# Mutating an antibody Fv against an RBBP9/YdeN family hydrolase

The target was a gammaproteobacterial alpha/beta hydrolase of the RBBP9/YdeN family, possibly just one domain of it.

Target sequence: MRSEPIRYLIVPGWQGSGDEHWQSHWQRSLPNSQRVEQADWLNPDRDAWVAQLERAIAAHATPVILIAHSLGCITVVHWAASAPVELLRRVSGALLVAPADVE

Starting Fv, numbered sequentially along each chain (H: marks heavy-chain residues and L: light-chain residues, while target residues have no prefix): VH: EVQLVESGGGLVQPGGSLRLSCAASGFTLSDDLIHWVRQAPGKGLEWVASIVQDIGFPSYADSVKGRFTISADTSKNTAYLQMNSLRAEDTAVYYCAREKVRALGPRIIIANGAFDYWGQGTLVTVSS VL: DIQMTQSPSSLSASVGDRVTITCRASQSIGSSLAWYQQKPGKAPKLLIYSASKLQSGVPSRFSGSRSGTDFTLTISSLQPEDFATYYCQQGYFPPPTFGQGTKVEIK

Folding the sequences together gives this model.
Amino acid sequence: MRSEPIRYLIVPGWQGSGDEHWQSHWQRSLPNSQRVEQADWLNPDRDAWVAQLERAIAAHATPVILIAHSLGCITVVHWAASAPVELLRRVSGALLVAPADVE
Amino acid sequence: EVQLVESGGGLVQPGGSLRLSCAASGFTLSDDLIHWVRQAPGKGLEWVASIVQDIGFPSYADSVKGRFTISADTSKNTAYLQMNSLRAEDTAVYYCAREKVRALGPRIIIANGAFDYWGQGTLVTVSS
Amino acid sequence: DIQMTQSPSSLSASVGDRVTITCRASQSIGSSLAWYQQKPGKAPKLLIYSASKLQSGVPSRFSGSRSGTDFTLTISSLQPEDFATYYCQQGYFPPPTFGQGTKVEIK
Repeated sequence: MRSEPIRYLIVPGWQGSGDEHWQSHWQRSLPNSQRVEQADWLNPDRDAWVAQLERAIAAHATPVILIAHSLGCITVVHWAASAPVELLRRVSGALLVAPADVE
Repeated sequence: EVQLVESGGGLVQPGGSLRLSCAASGFTLSDDLIHWVRQAPGKGLEWVASIVQDIGFPSYADSVKGRFTISADTSKNTAYLQMNSLRAEDTAVYYCAREKVRALGPRIIIANGAFDYWGQGTLVTVSS
Repeated sequence: DIQMTQSPSSLSASVGDRVTITCRASQSIGSSLAWYQQKPGKAPKLLIYSASKLQSGVPSRFSGSRSGTDFTLTISSLQPEDFATYYCQQGYFPPPTFGQGTKVEIK
């Protein structure tokens, strides 16, 4: 019998998520949680944001649940459209809260 | 047809406890977000708690943190609200509600933020 | 928390009137705004989600719109069954928060 610990990966949107953001409260409460770090929270670049998400998913073989907000949701959708199958299989669940209005 | 049925309300003294149930039918709780929302007599709506079923992570309003516990049992398709250390200001009709979601696949959900189905409510009265 | 400021707190109207109710968010919520109708002794009923999308089974006389952080519910021709209390609610930034409500009464 095998039990792998689930990782939680916080995927913030535009401006990131400051200490009082709900994602920061969740990160502090969830076990085995990490945050996707972006180089520029104010001037998002789709390819850069997708690359950092993929790097965070690929960093460990353990299953991951994604918790995304706003523009972070769009990042997850863009990543999933082109991701390698082996990385897609690591994603055991995703909660996408209030996807950004990109029009 | 989607239905939510609350039960477990009643009269309780301050400091007492009650356990509310929200029985779901017409859908399976496994990928849904369930909320508790309360309404004091003659007042507006106040969000109380939520749980994301398969993630198992609960969230609470500041007014109830440390006193209330939300949980769910998928085998019974039922969500629960354990209310301890009840106070007069907890007197309200308690509704359970389902958040509108769109599924992109197994356990991948987009949460809309709106509550598309509500139970009929159960009254909790905290009075000495 | 995001504060939702709803106005007016009450209004009186006649059958056939055009009614508008407004709701302002304390910060950007995109289009993550819902409108509910509640009659005495009943649970709230969802009318509008995503600021402007009509929930299934809701009459087309109900509509919603957004301008920045200002949101409007419009009833184009008030019917007898529309006398109720209306609430807005944001779902963008947990916790979900509600406006204080607008009671629509018969004149």

All structures and binding outcomes here were predicted by computation, and none was measured in an assay.

## H:Arg107Thr

H:Arg107Thr was predicted to be deleterious relative to the starting design, which remained the incumbent. In CDR-H3, the arginine had hydrogen-bonded to the backbone of Ser92 while its main chain paired with Ala94 on a target strand. The candidate could not be placed reliably on the target, perhaps because threonine lacks arginine's reach.

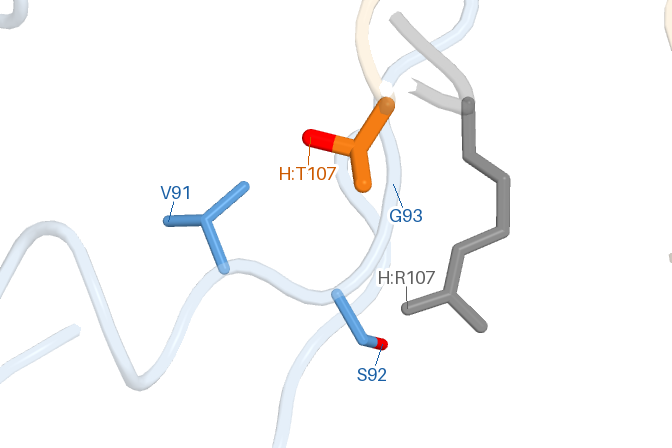
H:Arg107Thr near Val91, Ser92 and Gly93, with the old side chain gray, the new one orange and target residues blue. Only one of the repeated predictions is pictured each time, with dashes for its possible hydrogen bonds; the text follows the consensus of the predictions, so the two can differ.

## L:Tyr92Ala

L:Tyr92Ala was predicted to be neutral and was not adopted. This CDR-L3 tyrosine had rested against His69, Ser70 and Ala98 and hydrogen-bonded to Ser70. Alanine kept only a main-chain hydrogen bond to His69, while H:Ile55 gained one to Tyr8. The ring therefore seemed dispensable.

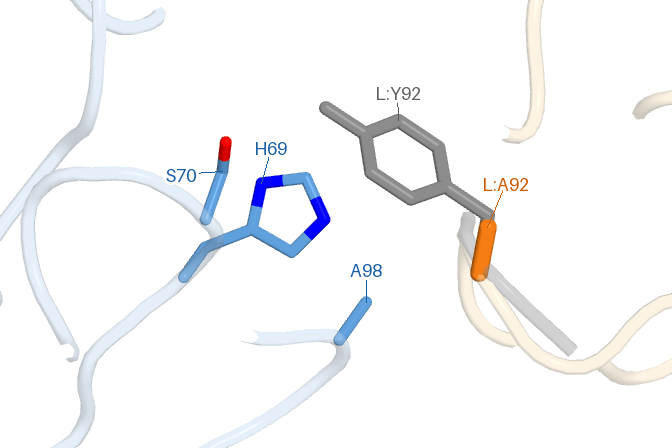
L:Tyr92Ala with His69, Ser70 and Ala98.

## L:Phe93Gly

L:Phe93Gly was predicted to stabilize the complex, and this candidate became the incumbent. The CDR-L3 phenylalanine had lain against the helical residues His21 and Trp22, whereas glycine only grazed Trp22. The bond from H:Ile55 to Tyr8 appeared again, though it had brought no benefit in the previous candidate. Lost packing does not explain a gain, but less bulk and a freer backbone may have let the loop settle.

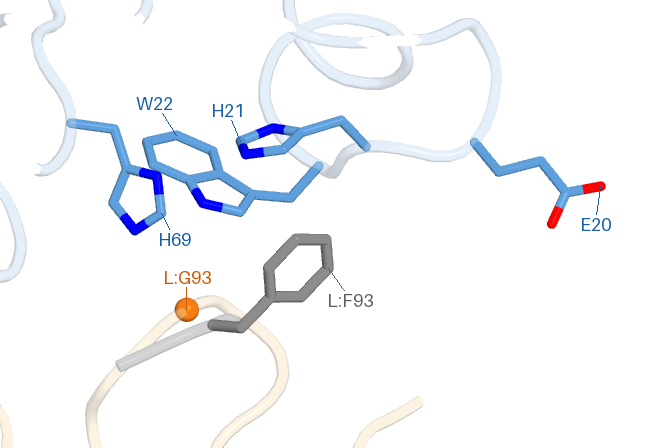
L:Phe93Gly with Glu20, His21, Trp22 and His69.

## L:Tyr92Met

L:Tyr92Met was expected to hurt binding and was discarded. Methionine preserved the packing against His69 but lost the main-chain hydrogen bond to it. H:Arg107 regained its bond to Ser92, which the incumbent lacked. Since alanine had kept the His69 bond at no predicted cost, that bond probably mattered more than hydrophobic contact.

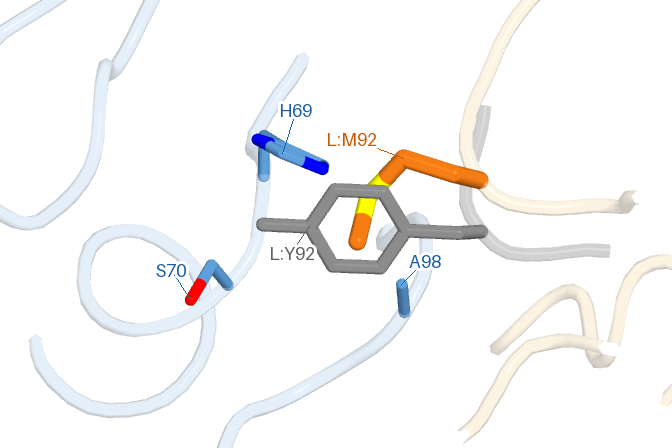
L:Tyr92Met with His69, Ser70 and Ala98.

## H:Leu104Ala

H:Leu104Ala was predicted to be harmless, but with no gain the incumbent stood. This CDR-H3 leucine had only brushed Leu96, and alanine made no lasting contact. H:Ile108 picked up packing against Leu96, possibly covering a loss that was small anyway.

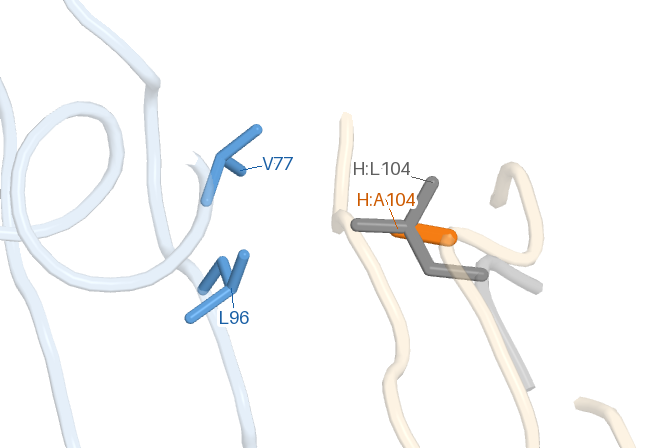
H:Leu104Ala with Val77 and Leu96.

## H:Ile109Val + H:Ile110Val

Together, H:Ile109Val + H:Ile110Val were predicted to be neutral, and neither was retained. H:Val109 maintained the backbone pairing with Ala94 and Leu96, and H:Val110 still sat against Leu96 and Pro99, although L:Pro94 lost contact with Trp26. Valine shares isoleucine's beta branch and preference for strands, which likely preserved this stretch of CDR-H3.

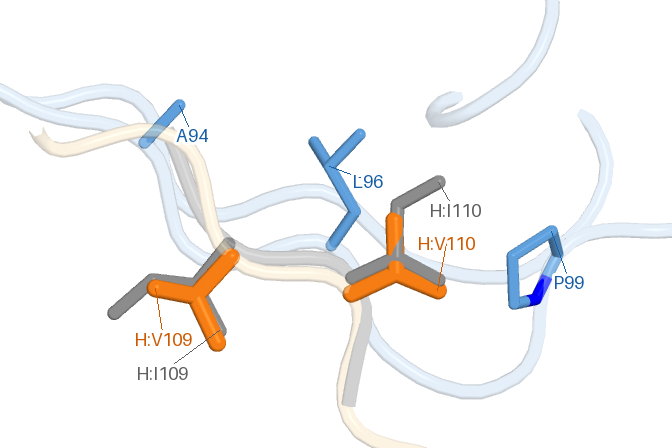
H:Ile109Val + H:Ile110Val with Ala94, Leu96 and Pro99.

## H:Leu104Ile

H:Leu104Ile was expected neither to help nor to hurt, and leucine stayed. Isoleucine skimmed Val77 as well as Leu96. Elsewhere, H:Arg107 bonded to Ser92 and L:Pro94 slipped off Trp26. As with alanine, the result suggested a peripheral position.

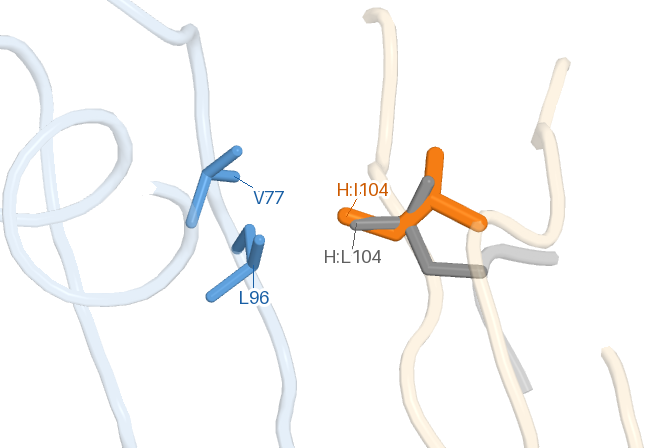
H:Leu104Ile with Val77 and Leu96.

## L:Gly30Arg + L:Pro94Leu

L:Gly30Arg + L:Pro94Leu was predicted to destabilize the complex and was dropped. In CDR-L1, arginine replaced a glycine with no steady contact but made only glancing approaches to Trp14, Ser70, Ala100 and Asp101. Leucine lay against Trp22 and Trp26, as proline had. H:Ser59 bonded to Trp26 and H:Arg107 to Ser92, while H:Ile55 lost Tyr8.

Glycine permits unusual backbone angles and proline restricts them, so either mutation could have disturbed its loop. Neither was tested alone.

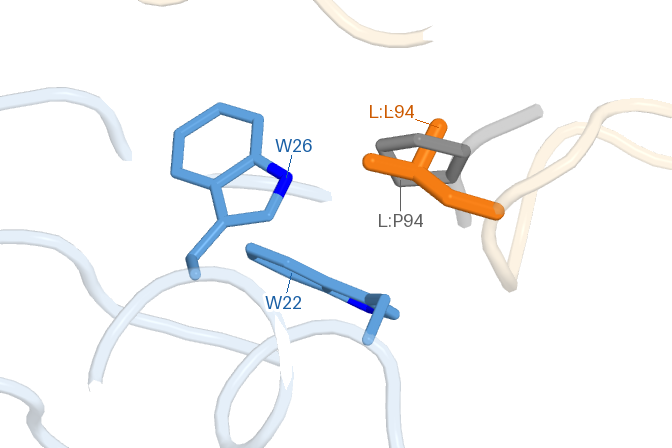
L:Pro94Leu with Trp22 and Trp26.

## L:Tyr92Ile

L:Tyr92Ile was predicted to be strongly deleterious, leaving the incumbent in place. Where tyrosine had both bonded to and packed against His69, the isoleucine candidate yielded no trustworthy binding geometry. Branching next to the backbone may have obstructed the main chain's approach to His69.

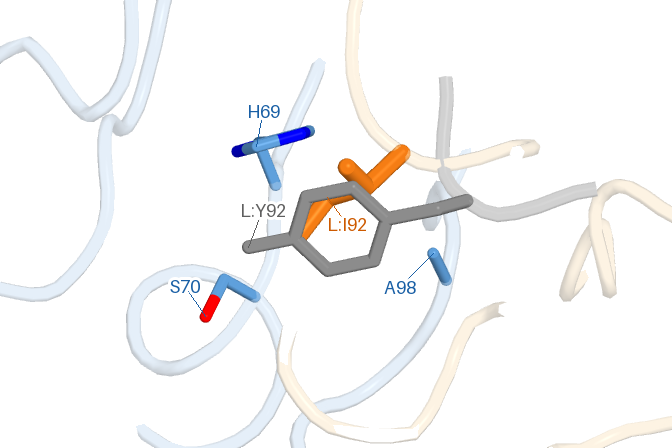
L:Tyr92Ile with His69, Ser70 and Ala98.

## L:Tyr92Ser

The predicted effect of L:Tyr92Ser was neutral, and tyrosine was kept. Serine gave up the packing against His69 but held the main-chain bond, while H:Ile55 lost its bond to Tyr8. Tyrosine, alanine and serine thus all supported the His69 bond and fared alike, suggesting that backbone placement was what this position chiefly contributed.

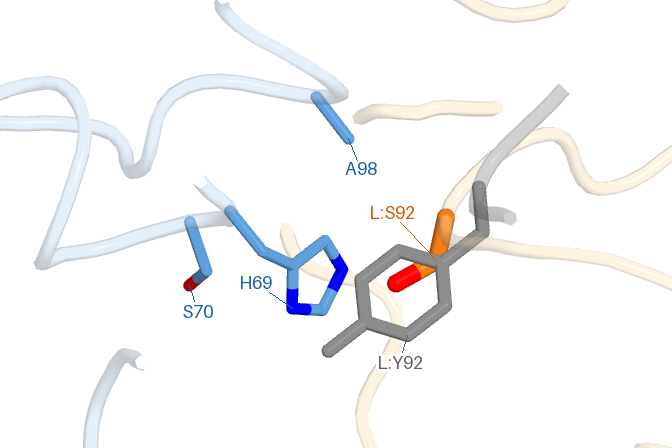
L:Tyr92Ser with His69, Ser70 and Ala98.

## L:Ser31Asn

L:Ser31Asn was predicted to be harmless and did not displace the incumbent. Both serine and asparagine made only marginal contact with Asp101 from CDR-L1, so one uncharged polar group apparently served as well as another. The bond from H:Arg107 to Ser92 returned without evident benefit.

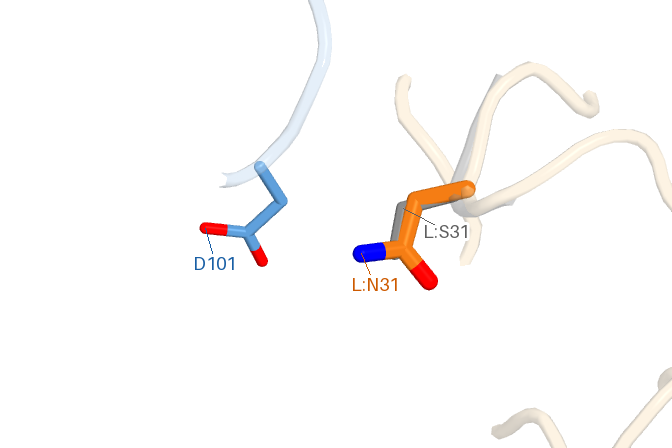
L:Ser31Asn with Asp101.

## H:Phe57Tyr

H:Phe57Tyr was predicted to leave stability about unchanged and was passed over. The CDR-H2 ring kept its contacts with Trp26 and Leu30 and extended them to Ser29, and H:Arg107 again reached Ser92. The added hydroxyl found no hydrogen-bond partner on the target, so the shared ring probably did the work.

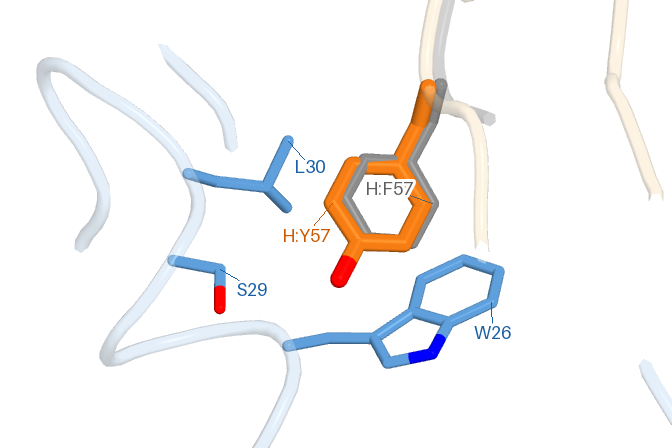
H:Phe57Tyr with Trp26, Ser29 and Leu30.

## L:Ser31Asp + L:Gly93Lys

L:Ser31Asp + L:Gly93Lys was expected to hurt binding severely and was rejected. The original residues had lightly touched Asp101 and Trp22, respectively, and the candidate had no dependable bound arrangement. Aspartate might have repelled Asp101, or lysine might have restored unwelcome bulk beside Trp22. The two effects could not be separated.

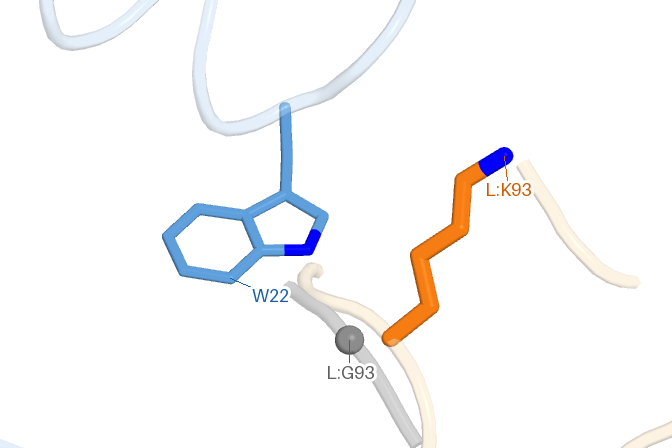
L:Gly93Lys with Trp22.

## H:Val52Phe + L:Ser32Tyr

H:Val52Phe + L:Ser32Tyr was predicted to be beneficial and became the new incumbent, with L:Gly93 retained. In CDR-H2, phenylalanine reached Leu95, which valine had no longer contacted steadily. In CDR-L1, serine had just grazed Ala98, whereas tyrosine covered Ala98 and Pro99 and hydrogen-bonded to the Pro99 backbone.

H:Ile55 lost its contacts with Tyr8 and Leu95. The larger rings plausibly more than compensated by filling space over nonpolar residues, but neither mutation could be credited individually.

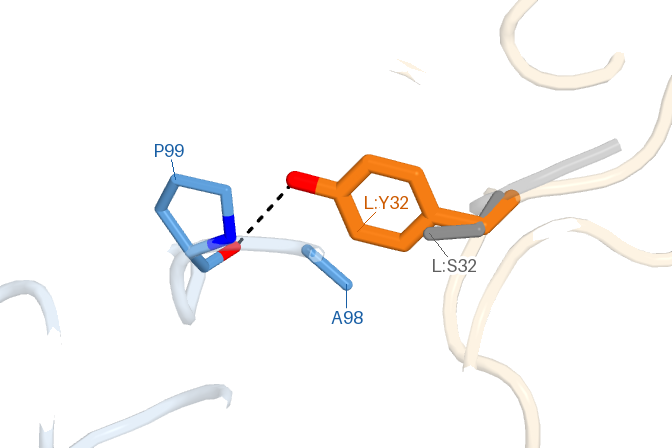
L:Ser32Tyr with Ala98 and Pro99.

## H:Ile109Val

Tested alone on the new incumbent, H:Ile109Val was predicted to be neutral and was not carried forward. The shorter side chain lost contact with Leu95, while the backbone bonds to Ala94 and Leu96 persisted. Strand pairing appeared to count for more than the extra carbon.

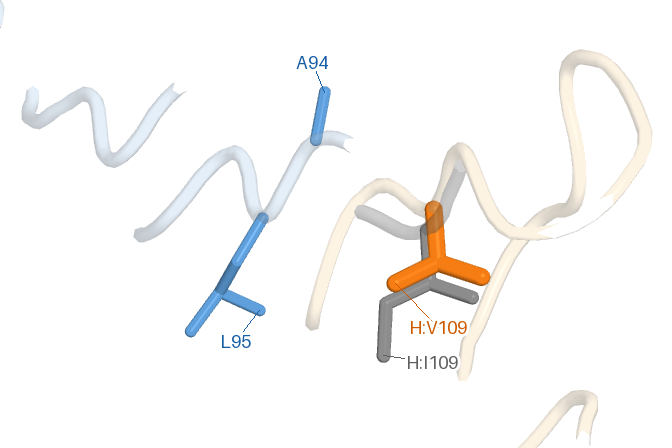
H:Ile109Val with Ala94 and Leu95.

## L:Gly93Asp

L:Gly93Asp was predicted to be neither helpful nor harmful, so glycine remained. Aspartate replaced faint contacts with Trp22 and His69 by hydrogen bonds to His21 and Trp22. L:Tyr92 engaged Ser70, and L:Pro94 traded Trp26 for Val97. The cost of stripping water from a carboxylate may have offset the new bonds. The position evidently accepted a compact side chain and did not strictly require glycine.

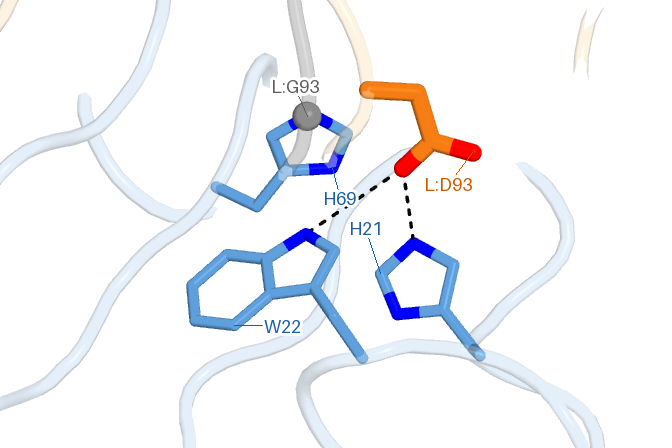
L:Gly93Asp with His21, Trp22 and His69.

## H:Pro58Thr

H:Pro58Thr was expected to help binding and took over as the incumbent. Proline had made no stable contact, and threonine only brushed Ser29. The larger changes involved its CDR-H2 neighbors: H:Ile55 recovered its main-chain bond to Tyr8, H:Phe57 reached Leu95, and H:Ser59 hydrogen-bonded to His25. Removing proline's constraint probably let the segment fit the target more closely.

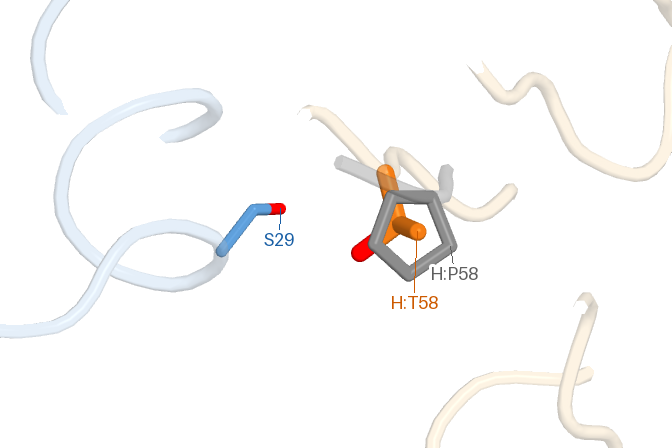
H:Pro58Thr with Ser29.

## What the predictions favor against this target

The best design carried H:Val52Phe + H:Pro58Thr + L:Ser32Tyr + L:Phe93Gly. It was predicted to bind far better than the starting Fv, with a confidently modelled interface.

Final sequence: VH: EVQLVESGGGLVQPGGSLRLSCAASGFTLSDDLIHWVRQAPGKGLEWVASIFQDIGFTSYADSVKGRFTISADTSKNTAYLQMNSLRAEDTAVYYCAREKVRALGPRIIIANGAFDYWGQGTLVTVSS VL: DIQMTQSPSSLSASVGDRVTITCRASQSIGSYLAWYQQKPGKAPKLLIYSASKLQSGVPSRFSGSRSGTDFTLTISSLQPEDFATYYCQQGYGPPPTFGQGTKVEIK

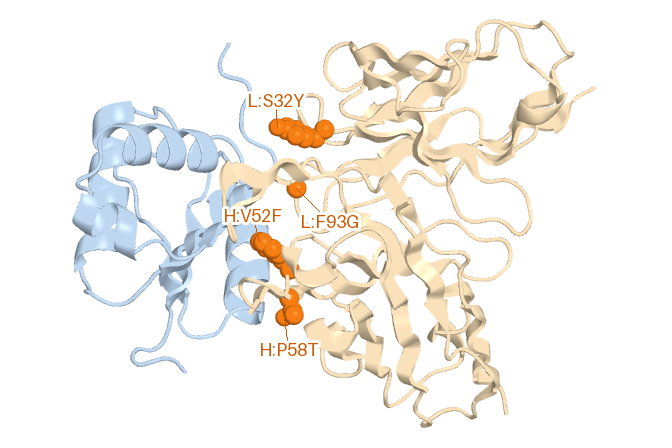
The final complex, with the target pale blue, the binder pale orange and side chains that differ from the start as orange spheres.

The predictions favored a CDR-H3 that paired with the target's strand. In the final model, the main chains of H:Arg107, H:Ile109 and H:Ala111 bonded along Ala94, Leu96 and Ala98, with H:Ile108 against Gly93 and Ala94. Arginine was preferred to threonine at H:107, isoleucine or valine served at H:109 and H:110, and H:104 was permissive.

Nonpolar surfaces favored rings. H:Phe57, where tyrosine also served, covered Trp26, Leu30, Ile67 and Leu95, while H:Ile55 met Ile65 and Gly93. L:Tyr32 lay over Ala98 and Pro99. It arrived together with H:Phe52, whose Leu95 contact was not evident in the final model. L:Pro94 met Trp22 and Trp26, and the framework residue L:Ile2 also touched Trp22. Another framework residue, H:Asp62, formed a salt bridge with Arg28, which also lay near the like charge of H:Lys65; neither position was varied.

The loops appeared to need freedom to place their backbones. The predictions favored threonine over proline at H:58, glycine or aspartate at L:93, and tyrosine, alanine or serine at L:92 to preserve the His69 bond. They argued against phenylalanine at L:93, methionine and especially isoleucine at L:92, and the pairs L:Gly30Arg + L:Pro94Leu and L:Ser31Asp + L:Gly93Lys.